Side-chain replacements in a minibinder against a phage tail assembly chaperone

A tyrosine stands out from one helix of the target, and the starting binder rests both a phenylalanine and a methionine against it. The target is a tail assembly chaperone from Caudoviricetes sp., possibly just one domain, and the binder is a helical protein of 89 residues. All structures and effects described here are computed, and none has been confirmed by experiment.

Target sequence: MQKIKINATSIGREKPVVLPVTVANVKKTLEFQAKQYNDGKKLEKYFQDGQADTSDVDFLLDNNLVMANQLDNIVKYITDVLELTDEEVEKLNNASTNDVYTLSSEISSKFINPSGEEVEEGGTPSKPQQSINEH

Starting binder: METIREKAKRLAKILVEAIKEGEPRLFFDAIEELDEEIEEQASSLYMYYQGPYLLAAYANGDEEGKEKALEEIGEKAEKALEFILKSSQ

Backbone model:
């Protein structure tokens, strides 16, 4: 079974978390990303050409709401996928936004097979001659 | 001296690369020079645009589909960054 490793030291996991690439985890990831995108669509009206009479206050309000929803969805996603305890959720809520963004993005990218992270020697075949891991 | 339009184009290219590589720190490091409020607005664009790329990759988008998604993301991100940078002036 294909697996990914996640470094989650920001929430107190000292060892990498190993997660299987299952249909359930991929589905959770796609649903999470769809929520992020759907919330962000509220901002598209501000980025269109010809907006001569846009209110900066309206953008700031809408943007703050989108960011709040993004962070809420991120915490839920990480909690669900890593099966966090209440204590770990508290640590996540006290982490910096960039750390939270980075953790959720790393999990998402690894489940979906981003271009720079093929499932390689850690997947199906064992390649001892390529164990650049710890030398 | 870099204009707002040139800065938006440069940061959008970095955003696209960060999304393609799954390395958000590439973008977050690039925007650290911005004022704090603007940096926060820009950083949220990563979370907003990562999804369309990942969806294209999962929907069995071959390399052509992934590249098309990245091009569309790049065009949208450039406009978004230009707006965000101008709104801080």
């Amino acid at each position: 079974m294909q697996k990914i490793k996640i470094n989650a030291t920001s929430i107190g996991r000292e060892k990498p978390v190993v997660l299987p690439v299952t249909v359930a985890n991929v589905k959770k990831t796609l649903e999470f990303q769809a929520k992020q995108y759907n919330d962000g669509k509220k901002l598209e009206k501000y980025f269109q050409d010809g907006q001569a009479d846009t209110s900066d206050v309206d953008f700031l309000l809408d943007n703050n709401l989108v960011m709040a929803n993004q962070l809420d969805n991120i915490v839920k996603y990480i909690t669900d996928v890593l099966e966090l305890t209440d204590e770990e959720v508290e640590k996540l809520n006290n982490a910096s936004t960039n750390d939270v963004y980075t953790l959720s993005s790393e999990i998402s990218s690894k489940f979906i097979n981003p271009s720079g992270e093929e499932v390689e020697e850690g997947g199906t075949p064992s390649k001892p001659q390529q164990s650049i891991n710890e030398h | 001296m870099e204009t707002i339009r040139e800065k938006a184009k440069r940061l959008a290219k970095i955003l696209v690369e960060a999304i393609k590589e799954g390395e958000p720190r590439l973008f977050f490091d690039a925007i650290e020079e911005l004022d704090e409020e603007i940096e926060e607005q820009a950083s949220s664009l990563y979370m907003y645009y990562q999804g369309p790329y990942l969806l294209a990759a999962y929907a069995n988008g071959d390399e052509e589909g992934k590249e098309k998604a990245l091009e569309e993301i790049g065009e949208k991100a450039e406009k978004a960054l230009e707006f965000i940078l101008k709104s801080s002036q």

Each mutant is built from the best design so far and compared with it.

The first mutant is p.Met47Gln. In the binder's third helix, Met47 packs against target Ile74 and Tyr101. The predicted binding outcome is a gain, and the replacement is carried forward. Gln47 keeps that packing, adds target Phe32 and Gln36, and hydrogen-bonds to target Gln36, Ser104 and Ser105. Binder Glu39 also gains a hydrogen bond to target Asn98, while binder Tyr46, Tyr49 and Gln50 each give one up. The pocket is partly polar, so an amide probably satisfies groups that methionine can only cover.

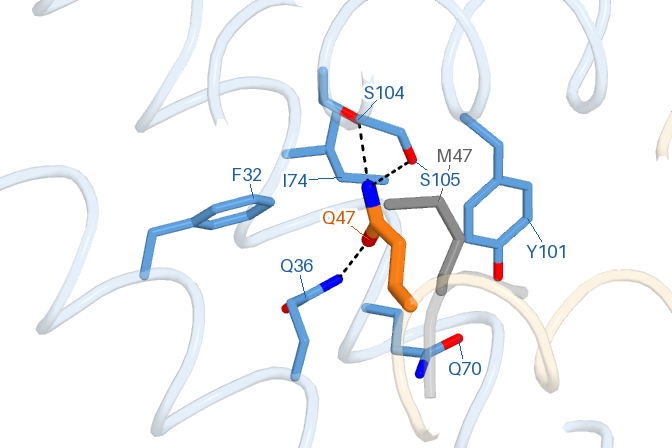
The p.Met47Gln site with target Gln36, Ile74, Tyr101, Ser104 and Ser105; in close-ups the old side chain is gray, the new one orange and target residues blue. These views use one predicted model apiece and draw its polar contacts as dashes; the text goes by what most predictions agree on, which may be fewer bonds.

In p.Glu32Lys, the original glutamate of the binder's second helix only grazes target Asn98. Grafting this replacement onto the best design so far loosens its predicted grip. Lys32 makes no lasting contact with the target. Reversing the charge may matter, but so faint a contact explains little.

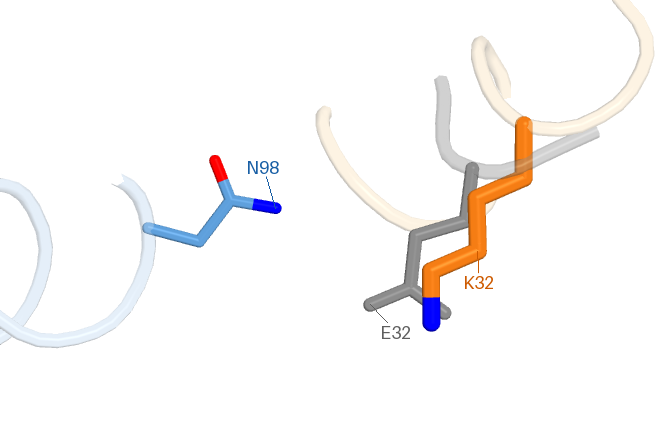
The p.Glu32Lys site with target Asn98.

The mutant p.Tyr48His alters a third-helix ring that lies against target Tyr37, Gly40, Lys41 and Glu44 and hydrogen-bonds to Glu44. The result is likely a poorer binder. His48 keeps that bond and adds one to the backbone of target Tyr37, but no longer packs against Glu44. Covering this helical surface with a larger, less polar ring may count for more than hydrogen bonding.

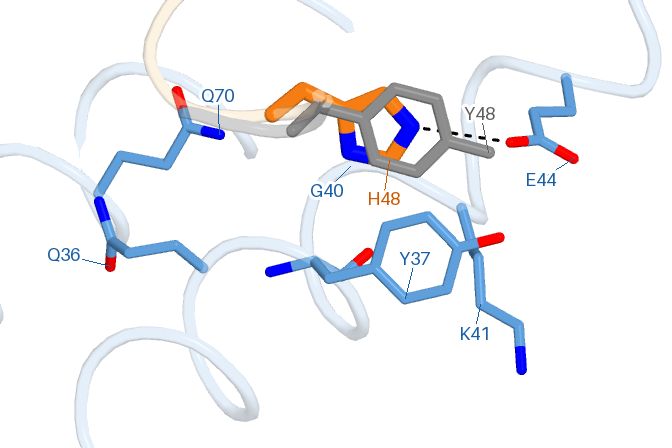
The p.Tyr48His site with target Tyr37, Gly40, Lys41 and Glu44.

The mutant p.Glu39Thr + p.Leu45Ile + p.Gln47Arg changes the binder's link to target Asn98, its leucine against target Phe47, and its pocket glutamine. If the binder takes these on, its engagement will likely be severely impaired. Thr39 loses Asn98, while Ile45 still meets Phe47. Arg47 touches target Gln70 and Tyr101 but has none of glutamine's hydrogen bonds in the pocket. Arginine may be too long to fit, although the three effects cannot be separated.

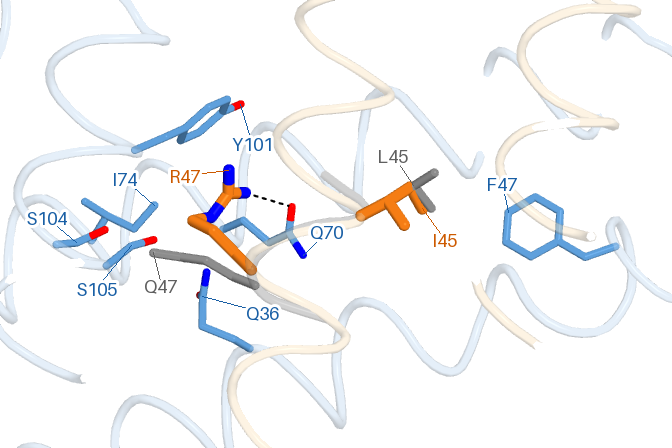
The p.Gln47Arg and p.Leu45Ile sites with target Gln36, Phe47, Gln70, Tyr101 and Ser105.

In p.Tyr46His, the outgoing third-helix tyrosine rests on target Ser105. With the best design so far as the baseline, the replacement sharply lowers predicted affinity. The mutant finds no reliable placement on the target, so its contacts cannot be read. The large tyrosine ring may support this part of the interface in a way histidine cannot.

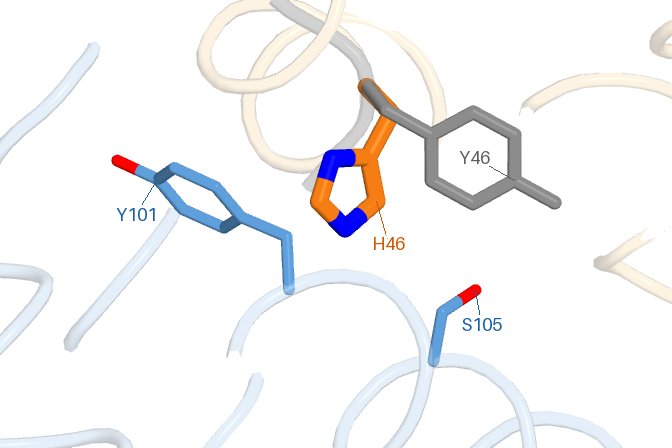
The p.Tyr46His site with target Tyr101 and Ser105.

The mutant p.Glu32Leu returns to the binder glutamate that brushes target Asn98. With it, the modelled binder holds the target much less firmly. Leu32 brushes Asn98 too, but binder Gln41, Leu45 and Gln47 lose packing against target Leu60, Phe47 and Phe32, respectively. Both lysine and leucine remove a negative charge, which may be relevant, but the local contacts do not account for the loss.

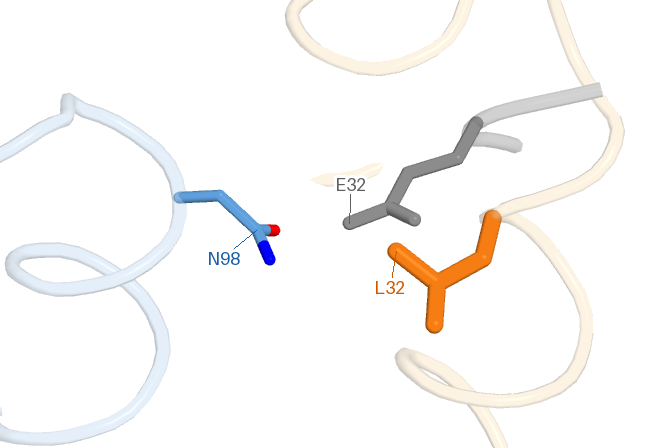
The p.Glu32Leu site with target Asn98.

In p.Pro24Asn + p.Phe28Ser + p.Lys79Tyr, two replacements fall in the binder's second helix, where Pro24 meets target Thr102, Ser105 and Glu106, and Phe28 meets Asn98 and Tyr101. Binder Lys79, in the fourth helix, lightly touches target Phe47 and Asp49. The predicted outcome is a large loss, with no dependable bound arrangement. Stripping two nonpolar rings from one face is a plausible cause, though no replacement is isolated.

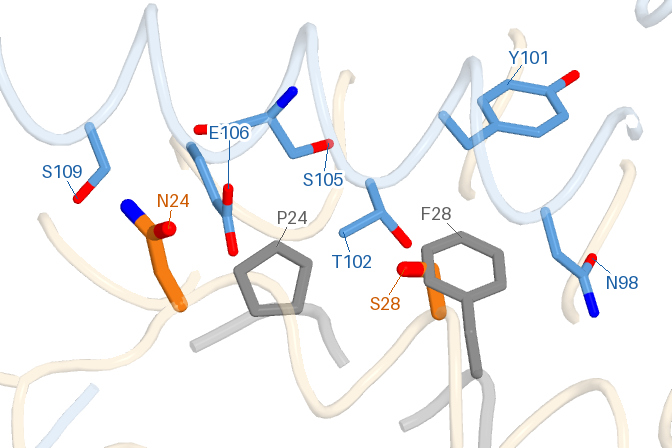
The p.Pro24Asn and p.Phe28Ser sites, overlaid on the earlier design's pose, with target Asn98, Tyr101, Thr102, Ser105 and Glu106.

The mutant p.Leu45Phe changes the third-helix leucine that leans on target Phe47. Grafting it in greatly loosens the predicted grip. Binder Phe45 still reaches that ring, but binder Glu39 and Ser44 lose hydrogen bonds to target Asn98 and Asn63, and binder Gln41 leaves target Leu60. The bulkier side chain probably nudges the helix away from its other partners.

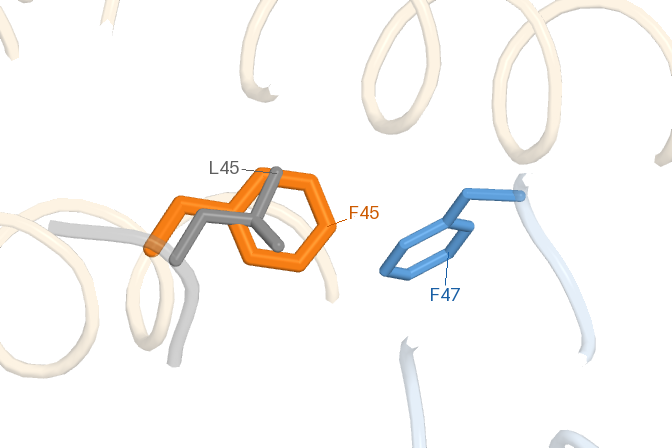
The p.Leu45Phe site with target Phe47.

In p.Pro24Leu, the binder proline against target Thr102, Ser105 and Glu106 is replaced on its own. This is likely a far poorer binder. Leu24 trades those contacts for target Tyr101, while binder Ser43 loses Tyr101 and binder Glu39 loses target Asn98. Proline's compact ring and constrained backbone may seat the second helix in a way that nonpolar bulk alone does not.

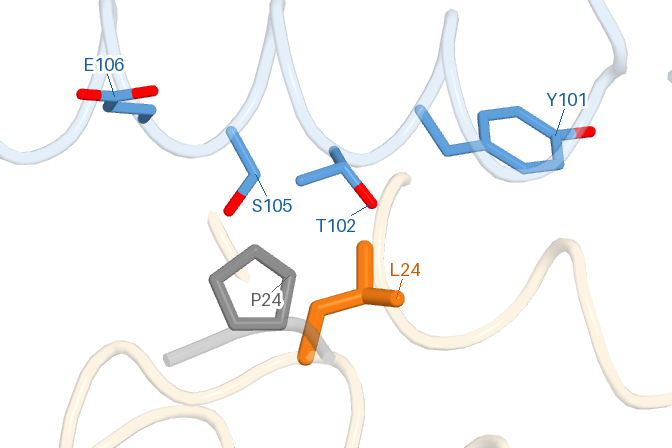
The p.Pro24Leu site with target Tyr101, Thr102, Ser105 and Glu106.

The mutant p.Asp29Glu + p.Tyr48Phe + p.Gly51Ala involves a binder aspartate with no regular target partner, the tyrosine spanning target Tyr37 to Glu44, and a glycine whose backbone hydrogen-bonds to target Gln33. If the binder takes these on, its engagement will likely be enhanced, and all three are carried forward. Glu29 remains out of contact. Phe48 keeps the ring packing without the bond to Glu44. Ala51 keeps the backbone bond and adds packing against target Gln33 and Tyr37, although binder Gln50 loses its bond to Gln33. Alanine's methyl may fill a gap and steady the helix, but the credit belongs to the set.

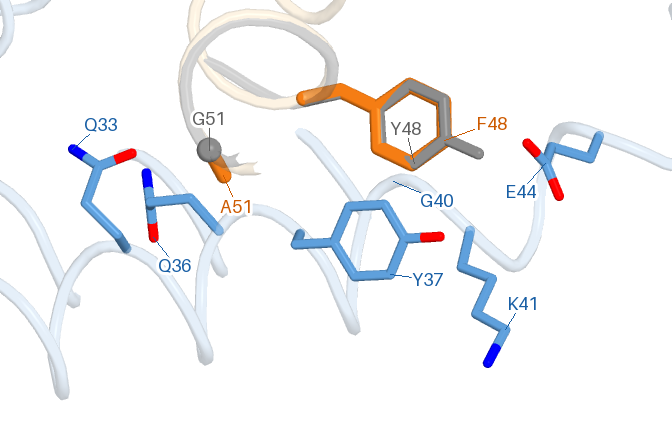
The p.Tyr48Phe and p.Gly51Ala sites with target Gln33, Tyr37, Gly40, Lys41 and Glu44.

In p.Glu40Met + p.Leu45Lys + p.Pro52Leu, binder Glu40 starts at the fringe of target Asn63 and Met67, Leu45 against target Phe47, and Pro52 against target Tyr37. Relative to the best design so far, predicted affinity falls steeply, and no trustworthy complex emerges. Putting a charge where leucine packed, or losing the proline's fit, could be responsible.

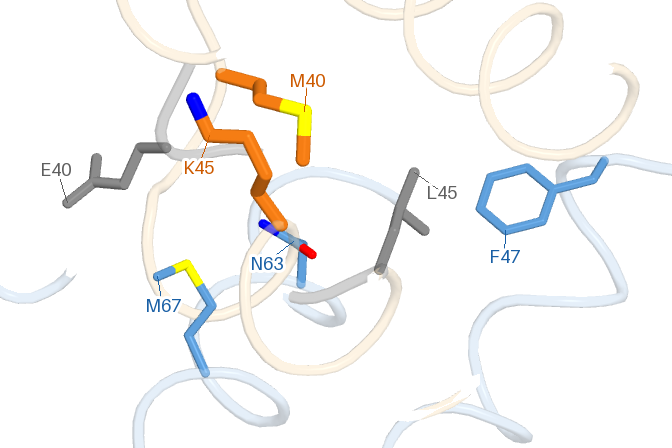
The p.Glu40Met and p.Leu45Lys sites, overlaid on the earlier design's pose, with target Phe47, Asn63 and Met67.

The mutant p.Asp62Glu alters a binder loop residue that makes no consistent target contact. With it, the modelled binder holds the target about as firmly, and the best design so far stays unchanged. Glu62 also stays clear of the target, so a longer side chain with the same charge probably has little to influence.

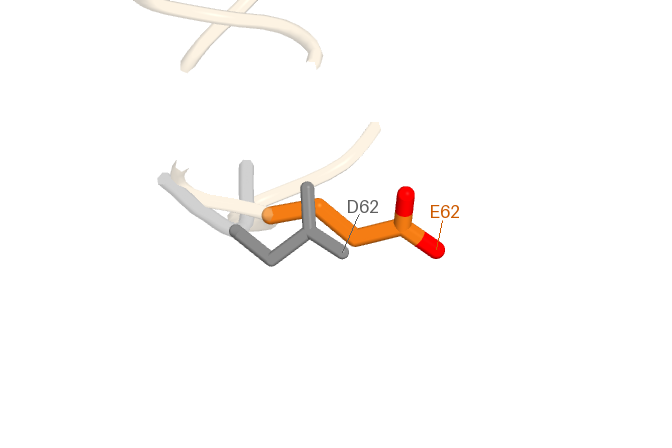
The p.Asp62Glu site, with no target residue close enough to be drawn.

In p.Glu39Asp + p.Leu45Met + p.Tyr49Leu, binder Glu39 begins bonded to target Asn98, Leu45 packed on target Phe47, and Tyr49 just touching that same ring. The predicted outcome is a large loss. Asp39 preserves the hydrogen bond, but neither Met45 nor Leu49 stays in contact, and binder Ser44 switches its side-chain bond from target Asn63 to Gln70. Reduced cover of Phe47 is a reasonable but unproven explanation.

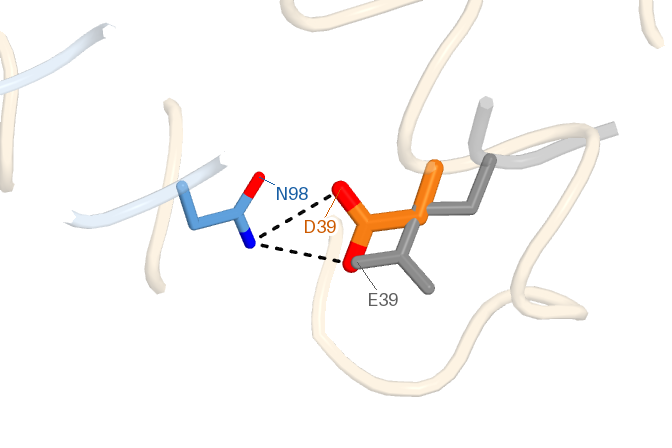
The p.Glu39Asp site with target Asn98.

The mutant p.Arg25Ser shortens a second-helix residue that only skims target Asp99 and Thr102. Grafting it in loosens the predicted grip considerably. Ser25 has no stable target contact. Arginine may offer a longer-range attraction to Asp99, but the direct contacts do not explain a loss this large.

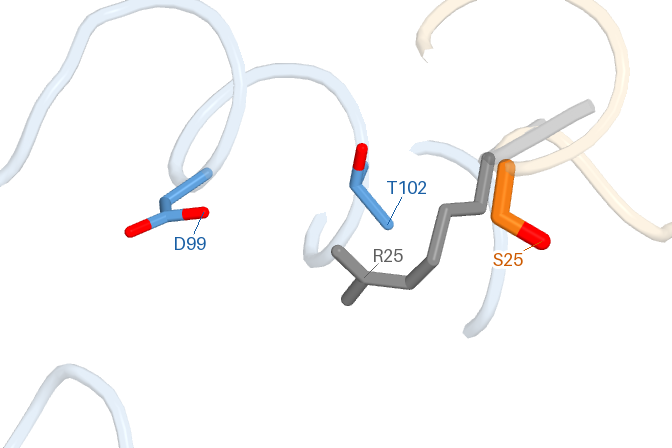
The p.Arg25Ser site with target Asp99 and Thr102.

In p.Leu45Tyr + p.Tyr46Arg + p.Pro52Tyr, the original binder residues pack against target Phe47, Ser105 and Tyr37, respectively. The mutant is likely a much poorer binder, and it has no convincing docked position. Single replacements at binder positions 45 and 46 have already been costly in the predictions, so several poor fits may combine here.

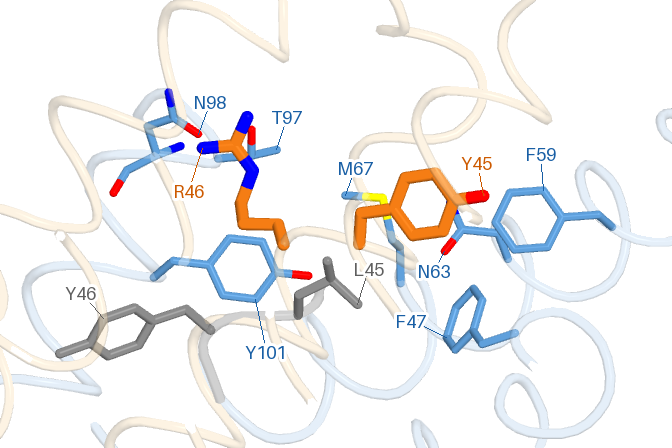
The p.Tyr46Arg and p.Leu45Tyr sites, overlaid on the earlier design's pose, with target Phe47, Phe59, Asn63, Met67, Asn98 and Tyr101.

The mutant p.Tyr46Phe removes only the hydroxyl from the binder ring beside target Ser105. If the binder takes it on, its engagement will likely be impaired. Phe46 still packs on Ser105, but binder Gln47 loses target Ile74 and binder Ala51 loses its backbone bond to target Gln33. The milder result than with histidine suggests that ring size matters. The hydroxyl seems to help too, although it has no steady target bond in the best design so far.

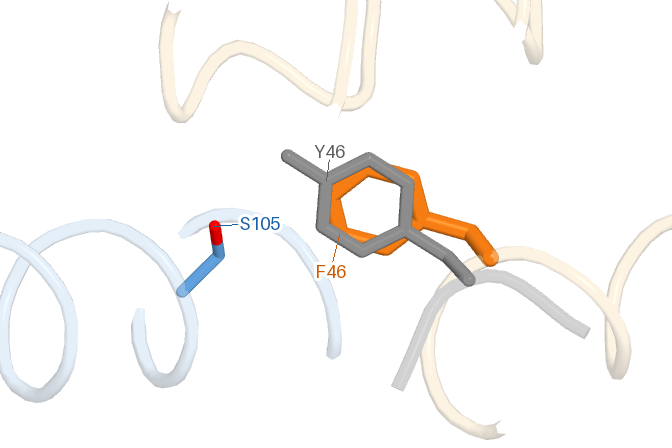
The p.Tyr46Phe site with target Ser105.

In p.Gln50His + p.Tyr58Leu + p.Ser87Lys, binder Gln50 starts hydrogen-bonded to the backbone of target Ser105, Tyr58 covers target Val26, Leu30 and Ile112, and Ser87 hardly reaches target Asp56. Against the best design so far, the set greatly lowers predicted affinity. His50 bonds to target Ser109 instead, Leu58 keeps only a faint touch on Leu30, and Lys87 forms a salt bridge with Asp56. The new charge pair probably cannot repay the uncovered hydrophobic patch and lost backbone bond, though their shares are unknown.

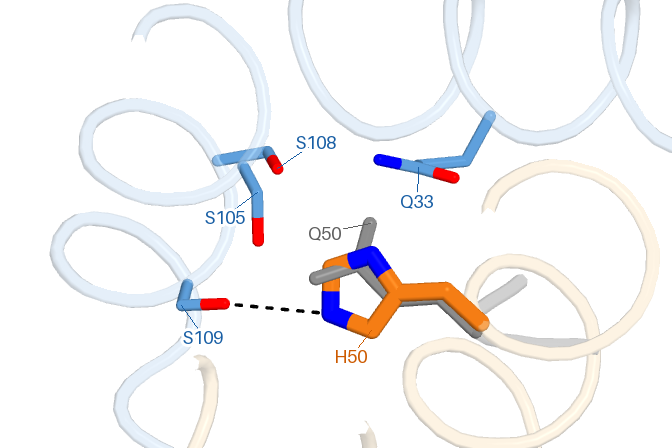
The p.Gln50His site with target Gln33, Ser105, Ser108 and Ser109.

The mutant p.Lys20Arg + p.Tyr46Phe + p.Phe48Tyr changes a first-helix lysine without a target partner, the binder ring on target Ser105, and the ring spanning target Tyr37 to Glu44. With these, the modelled binder holds the target less firmly. Arg20 remains out of contact, Phe46 keeps its packing, and Tyr48 regains the hydrogen bond to Glu44. Since p.Tyr46Phe alone gives a similar predicted loss, it may account for this one, leaving the choice between tyrosine and phenylalanine at binder position 48 unsettled.

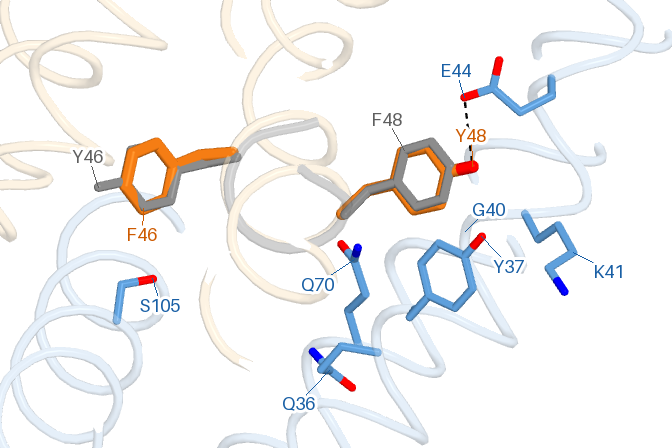
The p.Phe48Tyr and p.Tyr46Phe sites with target Tyr37, Gly40, Lys41, Glu44 and Ser105.

The best design overall carries p.Asp29Glu + p.Met47Gln + p.Tyr48Phe + p.Gly51Ala. It is predicted to bind far better than the starting design, with a confidently modelled interface.

Final binder: METIREKAKRLAKILVEAIKEGEPRLFFEAIEELDEEIEEQASSLYQFYQAPYLLAAYANGDEEGKEKALEEIGEKAEKALEFILKSSQ

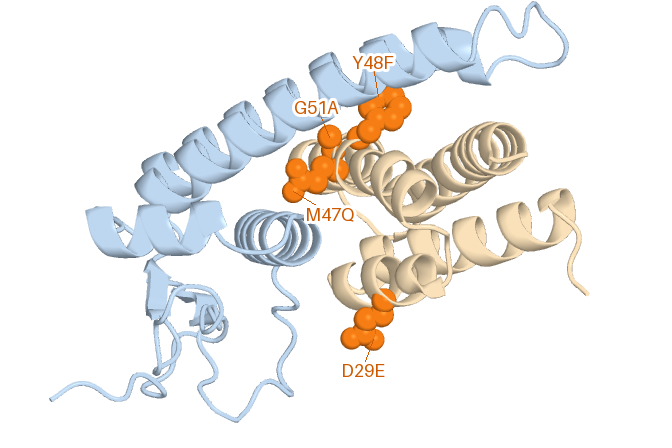
The whole final complex, with the target pale blue, the binder pale orange and side chains that differ from the start as orange spheres.

The predictions favor an interface carried by the binder's third helix. At binder position 47, they favor glutamine, which both packs and hydrogen-bonds in the pocket lined by target Gln36, Ile74, Tyr101, Ser104 and Ser105. Around it they favor leucine at 45 against target Phe47, tyrosine at 46 against target Ser105, and a six-membered aromatic ring at 48 along target Tyr37 to Glu44. Alanine at 51, beside target Gln33 and Tyr37, is supported only as part of a set.

On the second helix, the predictions favor binder Pro24, along with Arg25 and Glu32, whose value the contacts leave unexplained. Binder Phe28, Gln50, Pro52 and Tyr58 make contacts that appear worth keeping, though they are only ever replaced in combination. Binder Leu54 against target Ile112, and Phe83 against target Tyr46, Phe47 and Phe59, extend the packing but remain untested.

The predictions discourage histidine at binder positions 46 and 48, phenylalanine at 45 and 46, and leucine at 24. Across this site they favor side chains that fit closely and leave neighboring contacts intact, and an added hydrogen bond or salt bridge does not by itself signal a better design.